User: How can a small protein grip a mostly helical surface where exposed hydrophobic side chains sit among lysines and carboxylates? The target is a nucleoside phosphorylase domain-containing protein from Campylobacterota.

Target sequence: MIYIICALKCEAQAFVDKYKLDKSKKNETVTIVVSGVGKQNMQDVASRVVSEMQNDDTILNVGICAGDESFKIGELVDASKHKLTCLDNEISQRGIYTLVDMESDGFLQATKGIKNSYIFKIVSDHFEPQNITKEFAKSLVFNAIDDINRLLKQKAKK

Starting minibinder, 64 residues: SESPARRAARRAVEWYFRQGGVTLPQLLSYARSRVRNRDRDDDDDDGGEDWPLMLEILEELEAA

Here is the predicted structure of the unmutated complex.
Amino acid sequence: MIYIICALKCEAQAFVDKYKLDKSKKNETVTIVVSGVGKQNMQDVASRVVSEMQNDDTILNVGICAGDESFKIGELVDASKHKLTCLDNEISQRGIYTLVDMESDGFLQATKGIKNSYIFKIVSDHFEPQNITKEFAKSLVFNAIDDINRLLKQKAKK
Amino acid sequence: SESPARRAARRAVEWYFRQGGVTLPQLLSYARSRVRNRDRDDDDDDGGEDWPLMLEILEELEAA
Repeated sequence: MIYIICALKCEAQAFVDKYKLDKSKKNETVTIVVSGVGKQNMQDVASRVVSEMQNDDTILNVGICAGDESFKIGELVDASKHKLTCLDNEISQRGIYTLVDMESDGFLQATKGIKNSYIFKIVSDHFEPQNITKEFAKSLVFNAIDDINRLLKQKAKK
Repeated sequence: SESPARRAARRAVEWYFRQGGVTLPQLLSYARSRVRNRDRDDDDDDGGEDWPLMLEILEELEAA
């Protein structure tokens, strides 16, 4: 099973729409879960998912993030390859952080010791959070799903 | 001779391309999904875009 945890309903709905899932938000291959915003909400949900996982199951944290101008809007980021800073609030100040989200530290806490755990973020803004609609965020996640699947295949071959 | 509604949909299509990070195939795929799921209750939809009309415009761009 692949468990995909998103903070926002609009992020999760991108997967539901892409995979044509029903109201259960799951099929034989994937289960989509909404945590809510913030480290604690993500940690609580991810911890429950971890308690239900089998050894070969995969757990993902997928959502949008802010990035500096070295990243393109819509760029898919593997958090294992970059410095992702998890903050309690959105920020609009440039020059301090490279990549920022609000949930990833809660996910990391819950998934300690899980072999197949990954954090994928899509850059939504260059520290201009006021410009992001839920529809735009959904479109970014939706457009990244094929690339996420490609990365997962690559990780399984290792 | 383009209607006001179609002109607004064209501006919305242009807005998505100006944000970056989306190709024509990607926006087509998203628009098709939005039209397919138009009767779904999505409480978080805050955009207000006319996806059926945007899809028509995107399909014309694909054919060009």

Expert: It has to cover the nonpolar patches while giving nearby charges suitable partners. All structures and binding changes here come from a computational model, not from measurement. Each variant is compared with the baseline, the best design so far.

User: Is the binder's Y30H+R40Q variant tighter or looser than the start?

Expert: Much looser, the model predicts, with no reliable placement on the target. Tyr30, in the binder's second helix, normally hydrogen-bonds to target Glu135 and lies against Lys138, Ser139 and Phe142. The binder's loop residue Arg40 pairs with target Asp17. Either loss could matter.

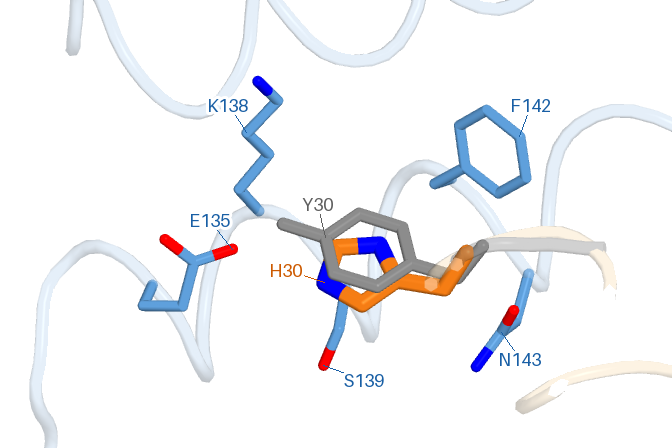
Y30H laid onto the earlier pose near Glu135, Lys138, Ser139 and Phe142, with the old side chain gray, the new one orange and target residues blue. Only one of the repeated predictions is pictured each time, with dashes for its possible hydrogen bonds; the text goes by what most predictions agree on, which may be fewer bonds.

User: Could R40H alone cost the binder some grip?

Expert: No, the predicted grip stays about the same. Histidine gives up the salt bridge to target Asp17 and finds no lasting replacement. That bridge seems dispensable, which casts suspicion on Y30H in the previous pair.

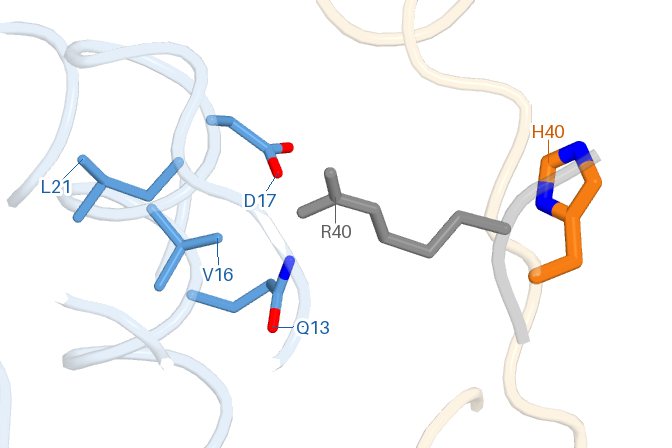
R40H near target Gln13, Val16, Asp17 and Leu21.

User: Is V22L+D45L, in two loops, a weaker or stronger partner?

Expert: Stronger, by prediction, and it becomes the baseline. Asp45 sat near the like-charged target Glu135, whereas leucine nestles against Lys134, Glu135 and Lys138. It plausibly removes repulsion and covers their hydrocarbon stems. Leu22 brushes more of the target than valine did, so credit cannot be divided.

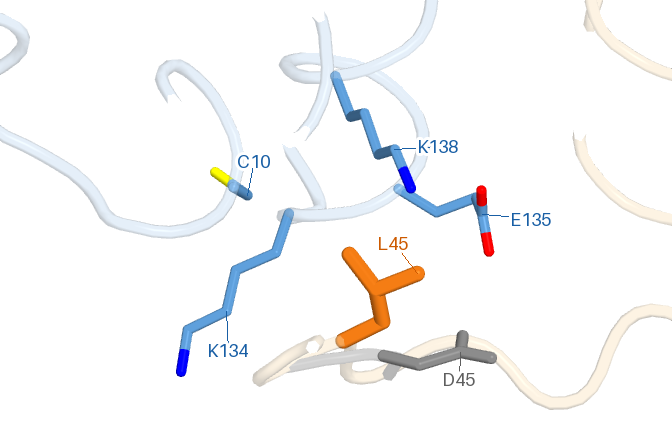
D45L near target Lys134, Glu135 and Lys138.

User: Does Q19R, in the first helix, tighten or loosen binding?

Expert: Neither; predicted affinity is about level. Glutamine grazes target Ile73 and Phe136 in this baseline. Arginine also reaches toward Asp125 and Glu128, but forms no firm contact.

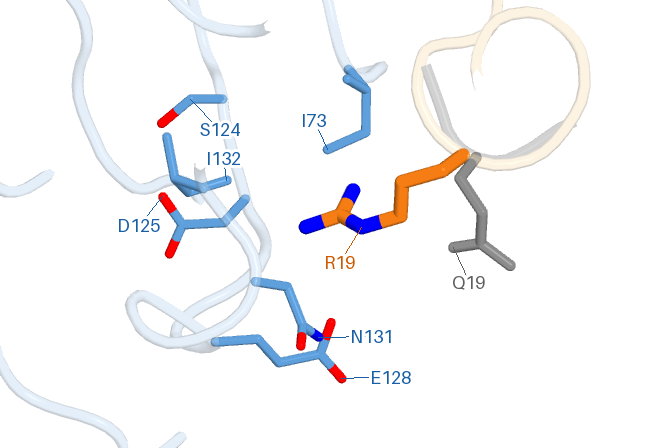
Q19R near target Ile73, Ser124, Asp125 and Glu128.

User: Could the loop mutation D50S weaken the hold?

Expert: No, the modelled hold tightens, and Ser50 is carried forward. Neither residue has a steady target contact. Elsewhere, binder Gln19 settles against target Phe136, and Leu22 against Ser139 and Asn143. Removing a charge from this acidic loop may help indirectly.

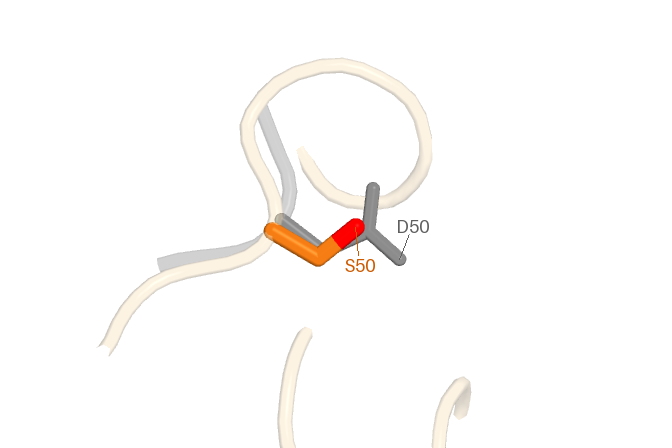
D50S, with no target residue close enough to draw.

User: With Ser50 present, is Q19R weaker or stronger?

Expert: Weaker, it appears from the model. Arginine gains a salt bridge to target Glu128 but gives up glutamine's packing on Phe136, and binder Leu22 leaves target Ser139. The ion pair apparently fails to repay that packing.

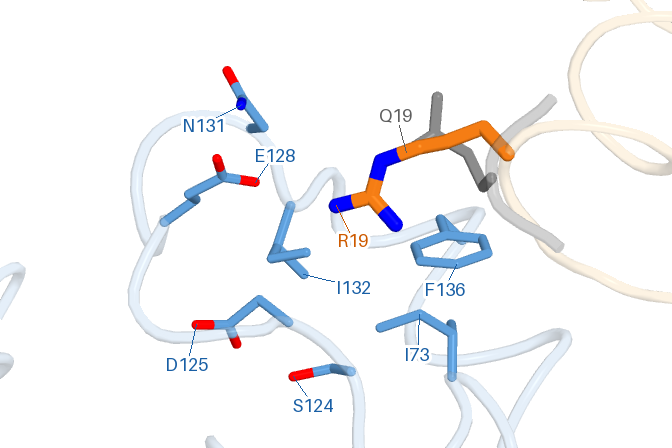
Q19R near target Glu128, Asn131, Ile132 and Phe136.

User: Is L22F+L45M tighter or looser?

Expert: Neither, as computed. Phe22 keeps leucine's contacts with target Ser139, Leu140 and Asn143, and Met45 those with Lys134, Glu135 and Lys138. Both sites seem to accept another hydrophobic side chain. The leucines stay.

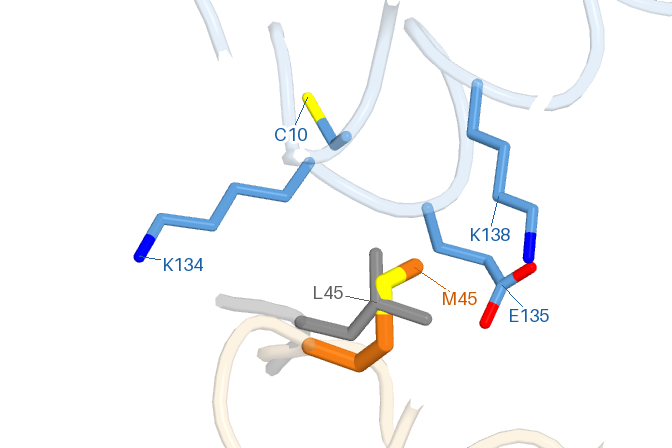
L45M near target Lys134, Glu135 and Lys138.

User: Could G20L+R40Q cost some grip?

Expert: Yes, the predicted grip loosens greatly, leaving no dependable pose. Gly20, just after the first helix, skims target Ile73, while Arg40 now bonds to target Asp17 and the Leu21 backbone. Since R40H was tolerated earlier, crowding at position 20 is a reasonable suspect, though untested alone.

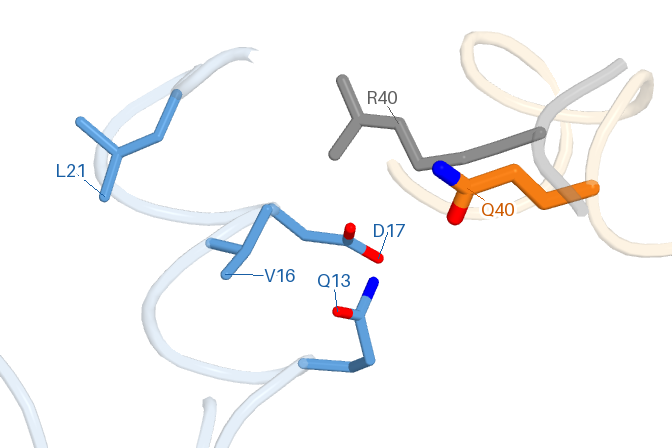
R40Q laid onto the earlier pose near target Gln13, Val16, Asp17 and Leu21.

User: Is Y16R+G21I a weaker or stronger partner?

Expert: Far weaker in the prediction. Tyr16, in the first helix, rests on target Phe136, while arginine merely grazes Glu135. Ile21 presses on target Ile73 and Phe136, more firmly than the loop glycine touched anything, but binder Trp15 and Gln19 lose Phe136. One new contact seemingly cannot replace that cluster.

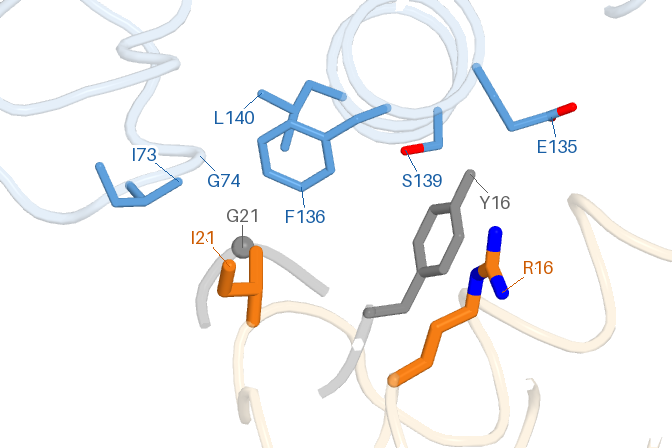
G21I and Y16R near target Ile73, Glu135 and Phe136.

User: Does W15A+G20M bind more tightly or loosely?

Expert: Much more loosely, the model suggests. Alanine loses the tryptophan's contact with target Phe136. Met20 reaches that ring, but binder Leu22 comes away from target Ser139 and Asn143. Methionine may be a poor stand-in for the broad indole, or may distort the turn.

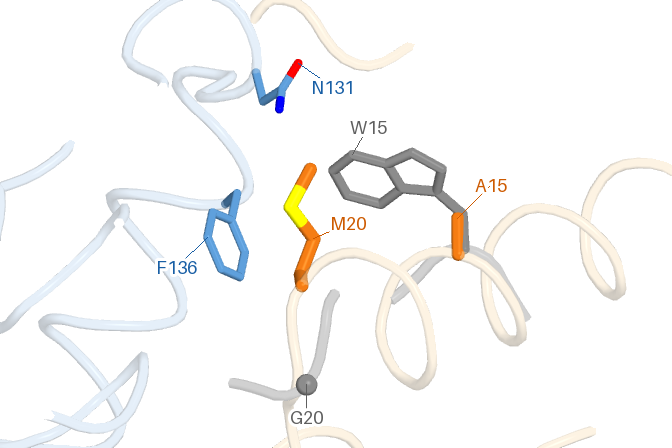
G20M and W15A near target Asn131 and Phe136, with the old binder laid onto the new pose.

User: Could G21M+R40L loosen the grip?

Expert: Yes, severely by prediction, and no convincing pose emerges. Gly21 lies close to target Ile73, Gly74, Leu140 and Asn143, perhaps leaving little room for methionine. Leu40 also cannot make arginine's polar bonds, so the cause remains uncertain.

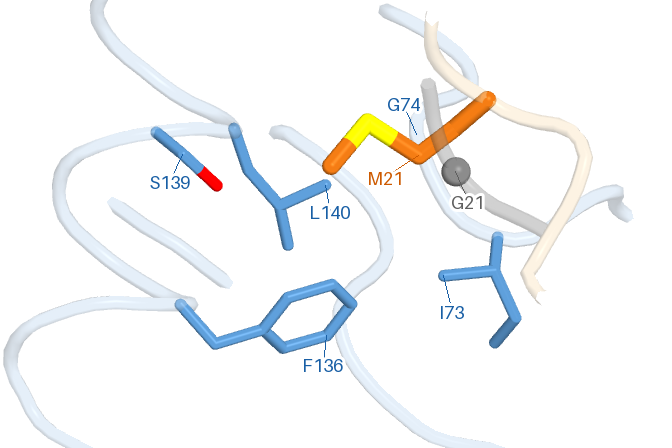
G21M near target Ile73, Gly74, Phe136 and Leu140.

User: Is W51N, in the third helix, weaker or stronger?

Expert: Far weaker, according to the model, which cannot place it with confidence. Trp51 both covers target Glu135 and hydrogen-bonds to it. Asparagine can donate a hydrogen bond, but probably lacks the reach and surface for both jobs.

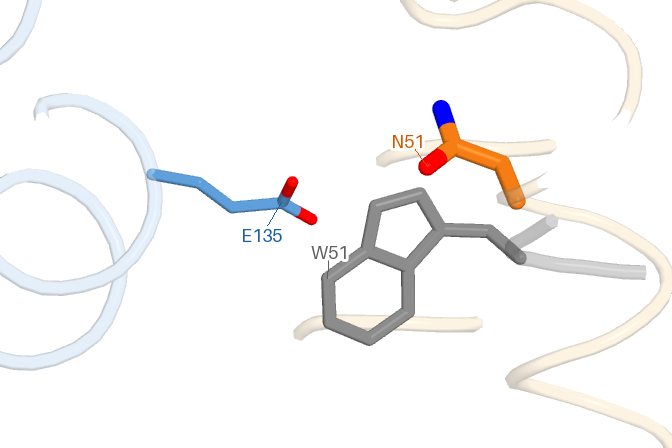
W51N near target Glu135.

User: Is Q19R+Q26G+S29D tighter or looser?

Expert: Tighter, as modelled, making it the new baseline. Arg19 this time keeps its packing on target Phe136 and hydrogen-bonds to the Ser124 backbone. In the second helix, Gly26 surrenders glutamine's hydrogen bond to target Asn143, while Asp29 pairs with target Lys18, where serine only brushed Phe142. Q19R never helped alone, so the gain likely depends on its companions.

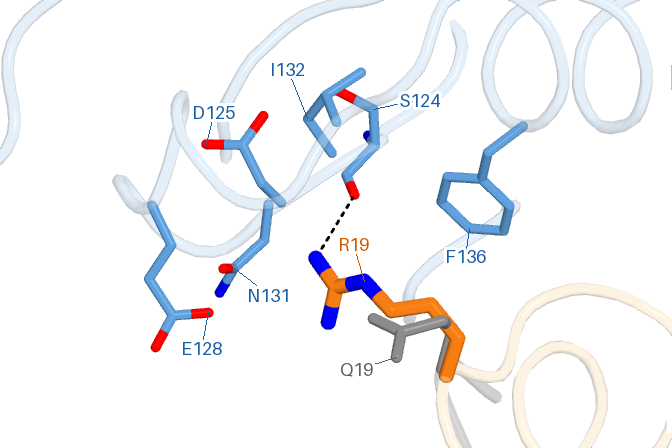
Q19R near target Ser124, Glu128 and Phe136.

User: Could Y16N+N37F+D46S cost some grip?

Expert: Yes, a large loss is predicted. Asn16 loses target Phe136, as does neighbouring Trp15. Ser46 drops the loop aspartate's packing on target Thr133 and Lys134 and its hydrogen bond to the Lys134 backbone. Phe37, in the second helix, gains packing on target Asp17 and Lys20, apparently too little to compensate.

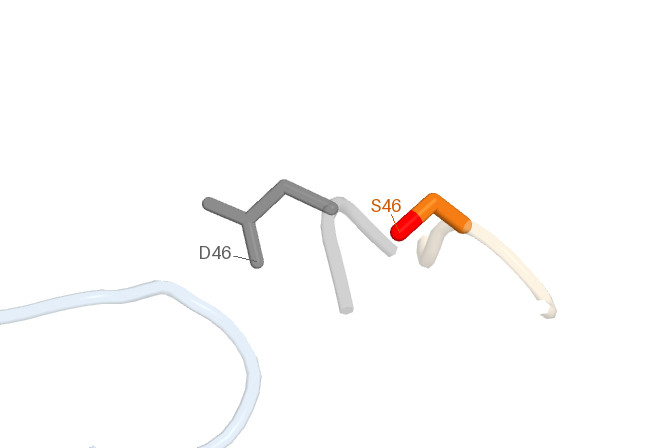
D46S with the old binder laid onto the new pose and no target residue close enough to draw.

User: Is R19D+D29S a weaker or stronger partner?

Expert: Weaker, the prediction says. Asp19 only skims target Ile73, losing Ser124 and Phe136, and Ser29 forfeits the bridge to target Lys18. Binder Leu22 also loses packing. This suggests that Arg19, Asp29 or both contribute.

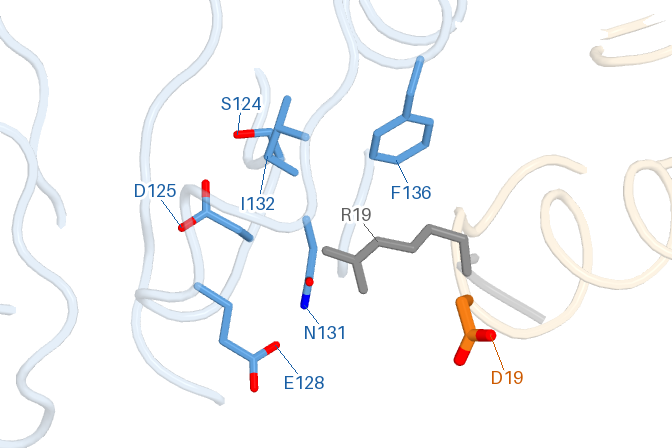
R19D near target Ser124, Asp125, Glu128 and Phe136.

User: Does E2D+L28A+R38A tighten or loosen binding?

Expert: Neither; computed affinity roughly matches the baseline. Positions 2 and 38 lie in loops and 28 in the second helix, and none holds the target before or after.

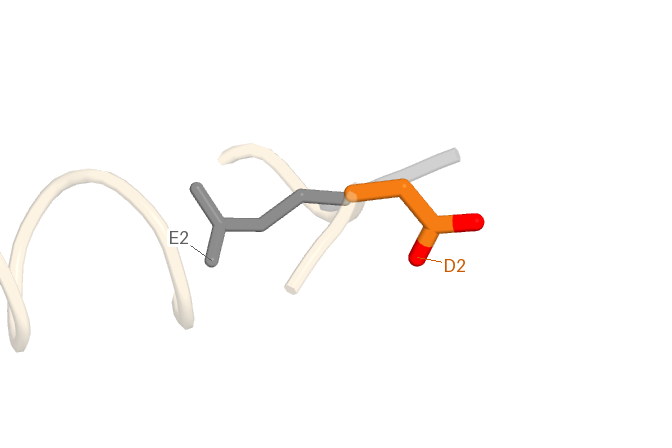
E2D from the triple variant, with no target residue close enough to draw.

User: Could E2D alone weaken the hold?

Expert: No, the expected hold is much as before. The shorter side chain keeps its charge and stays clear of the target. A backbone hydrogen bond appears between binder Asp42 and target Lys9, without evident benefit.

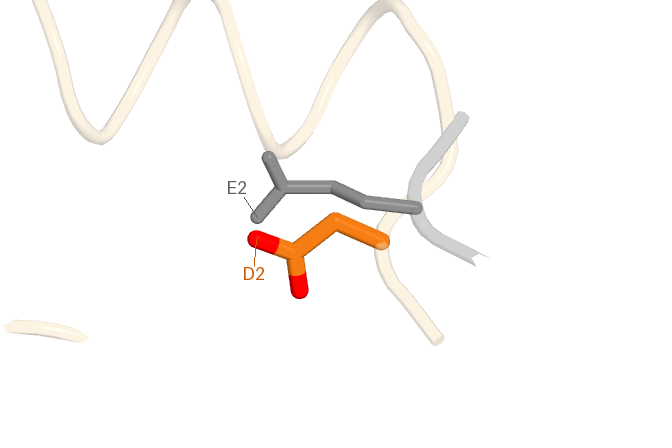
E2D alone, with no target residue close enough to draw.

User: Is L28A alone weaker or stronger?

Expert: Apparently neither, in the model. Both side chains lack steady target contacts. Binder Asp43 gains a hydrogen bond to target Gln13 but also nears the like-charged Asp17, and the baseline stands.

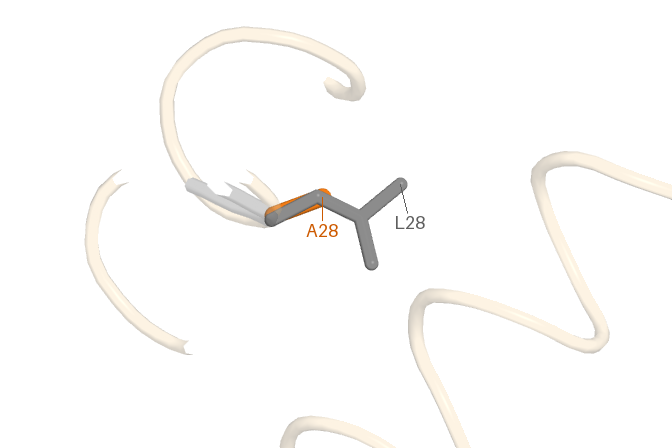
L28A, with no target residue close enough to draw.

User: Which design comes out best overall?

Expert: The one carrying Q19R+V22L+Q26G+S29D+D45L+D50S. It is predicted to bind far better than the start, with a confidently modelled interface.

Its sequence is: SESPARRAARRAVEWYFRRGGLTLPGLLDYARSRVRNRDRDDDDLDGGESWPLMLEILEELEAA

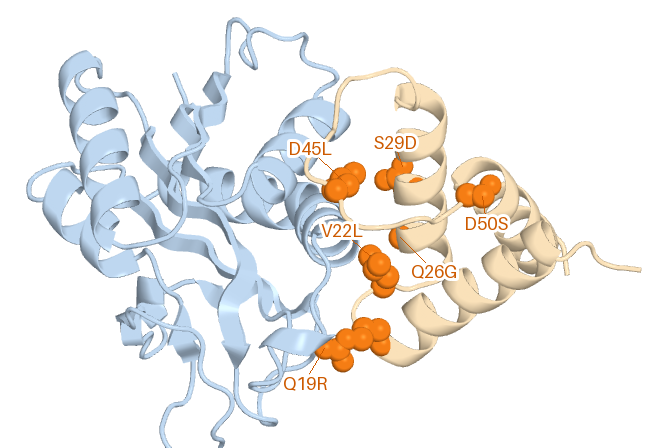
The final complex, with the target pale blue, the binder pale orange and side chains that differ from the start as orange spheres.

User: What does this target want from a binder?

Expert: The predictions favor aromatic side chains at binder positions 15 and 16 around target Phe136, and Tyr30 and Trp51 packing against and hydrogen-bonding to target Glu135. Only Trp51 is tested alone. They favor hydrophobic residues at 22, beside target Ser139 and Asn143, and at 45, across Lys134, Glu135 and Lys138.

Among the binder's polar positions, they favor Asp46 at the target Lys134 backbone, neutral serine over aspartate at 50, and Arg19 together with Gly26 and Asp29, the last facing target Lys18. Positions 2, 28 and 38 tolerate the changes tried, and 40 accepts histidine.

They argue against shrinking the aromatic anchors, keeping an acid at 45, or trading Phe136 packing for a salt bridge. Bulky replacements for binder Gly20 and Gly21 also look risky, although each comes with another mutation.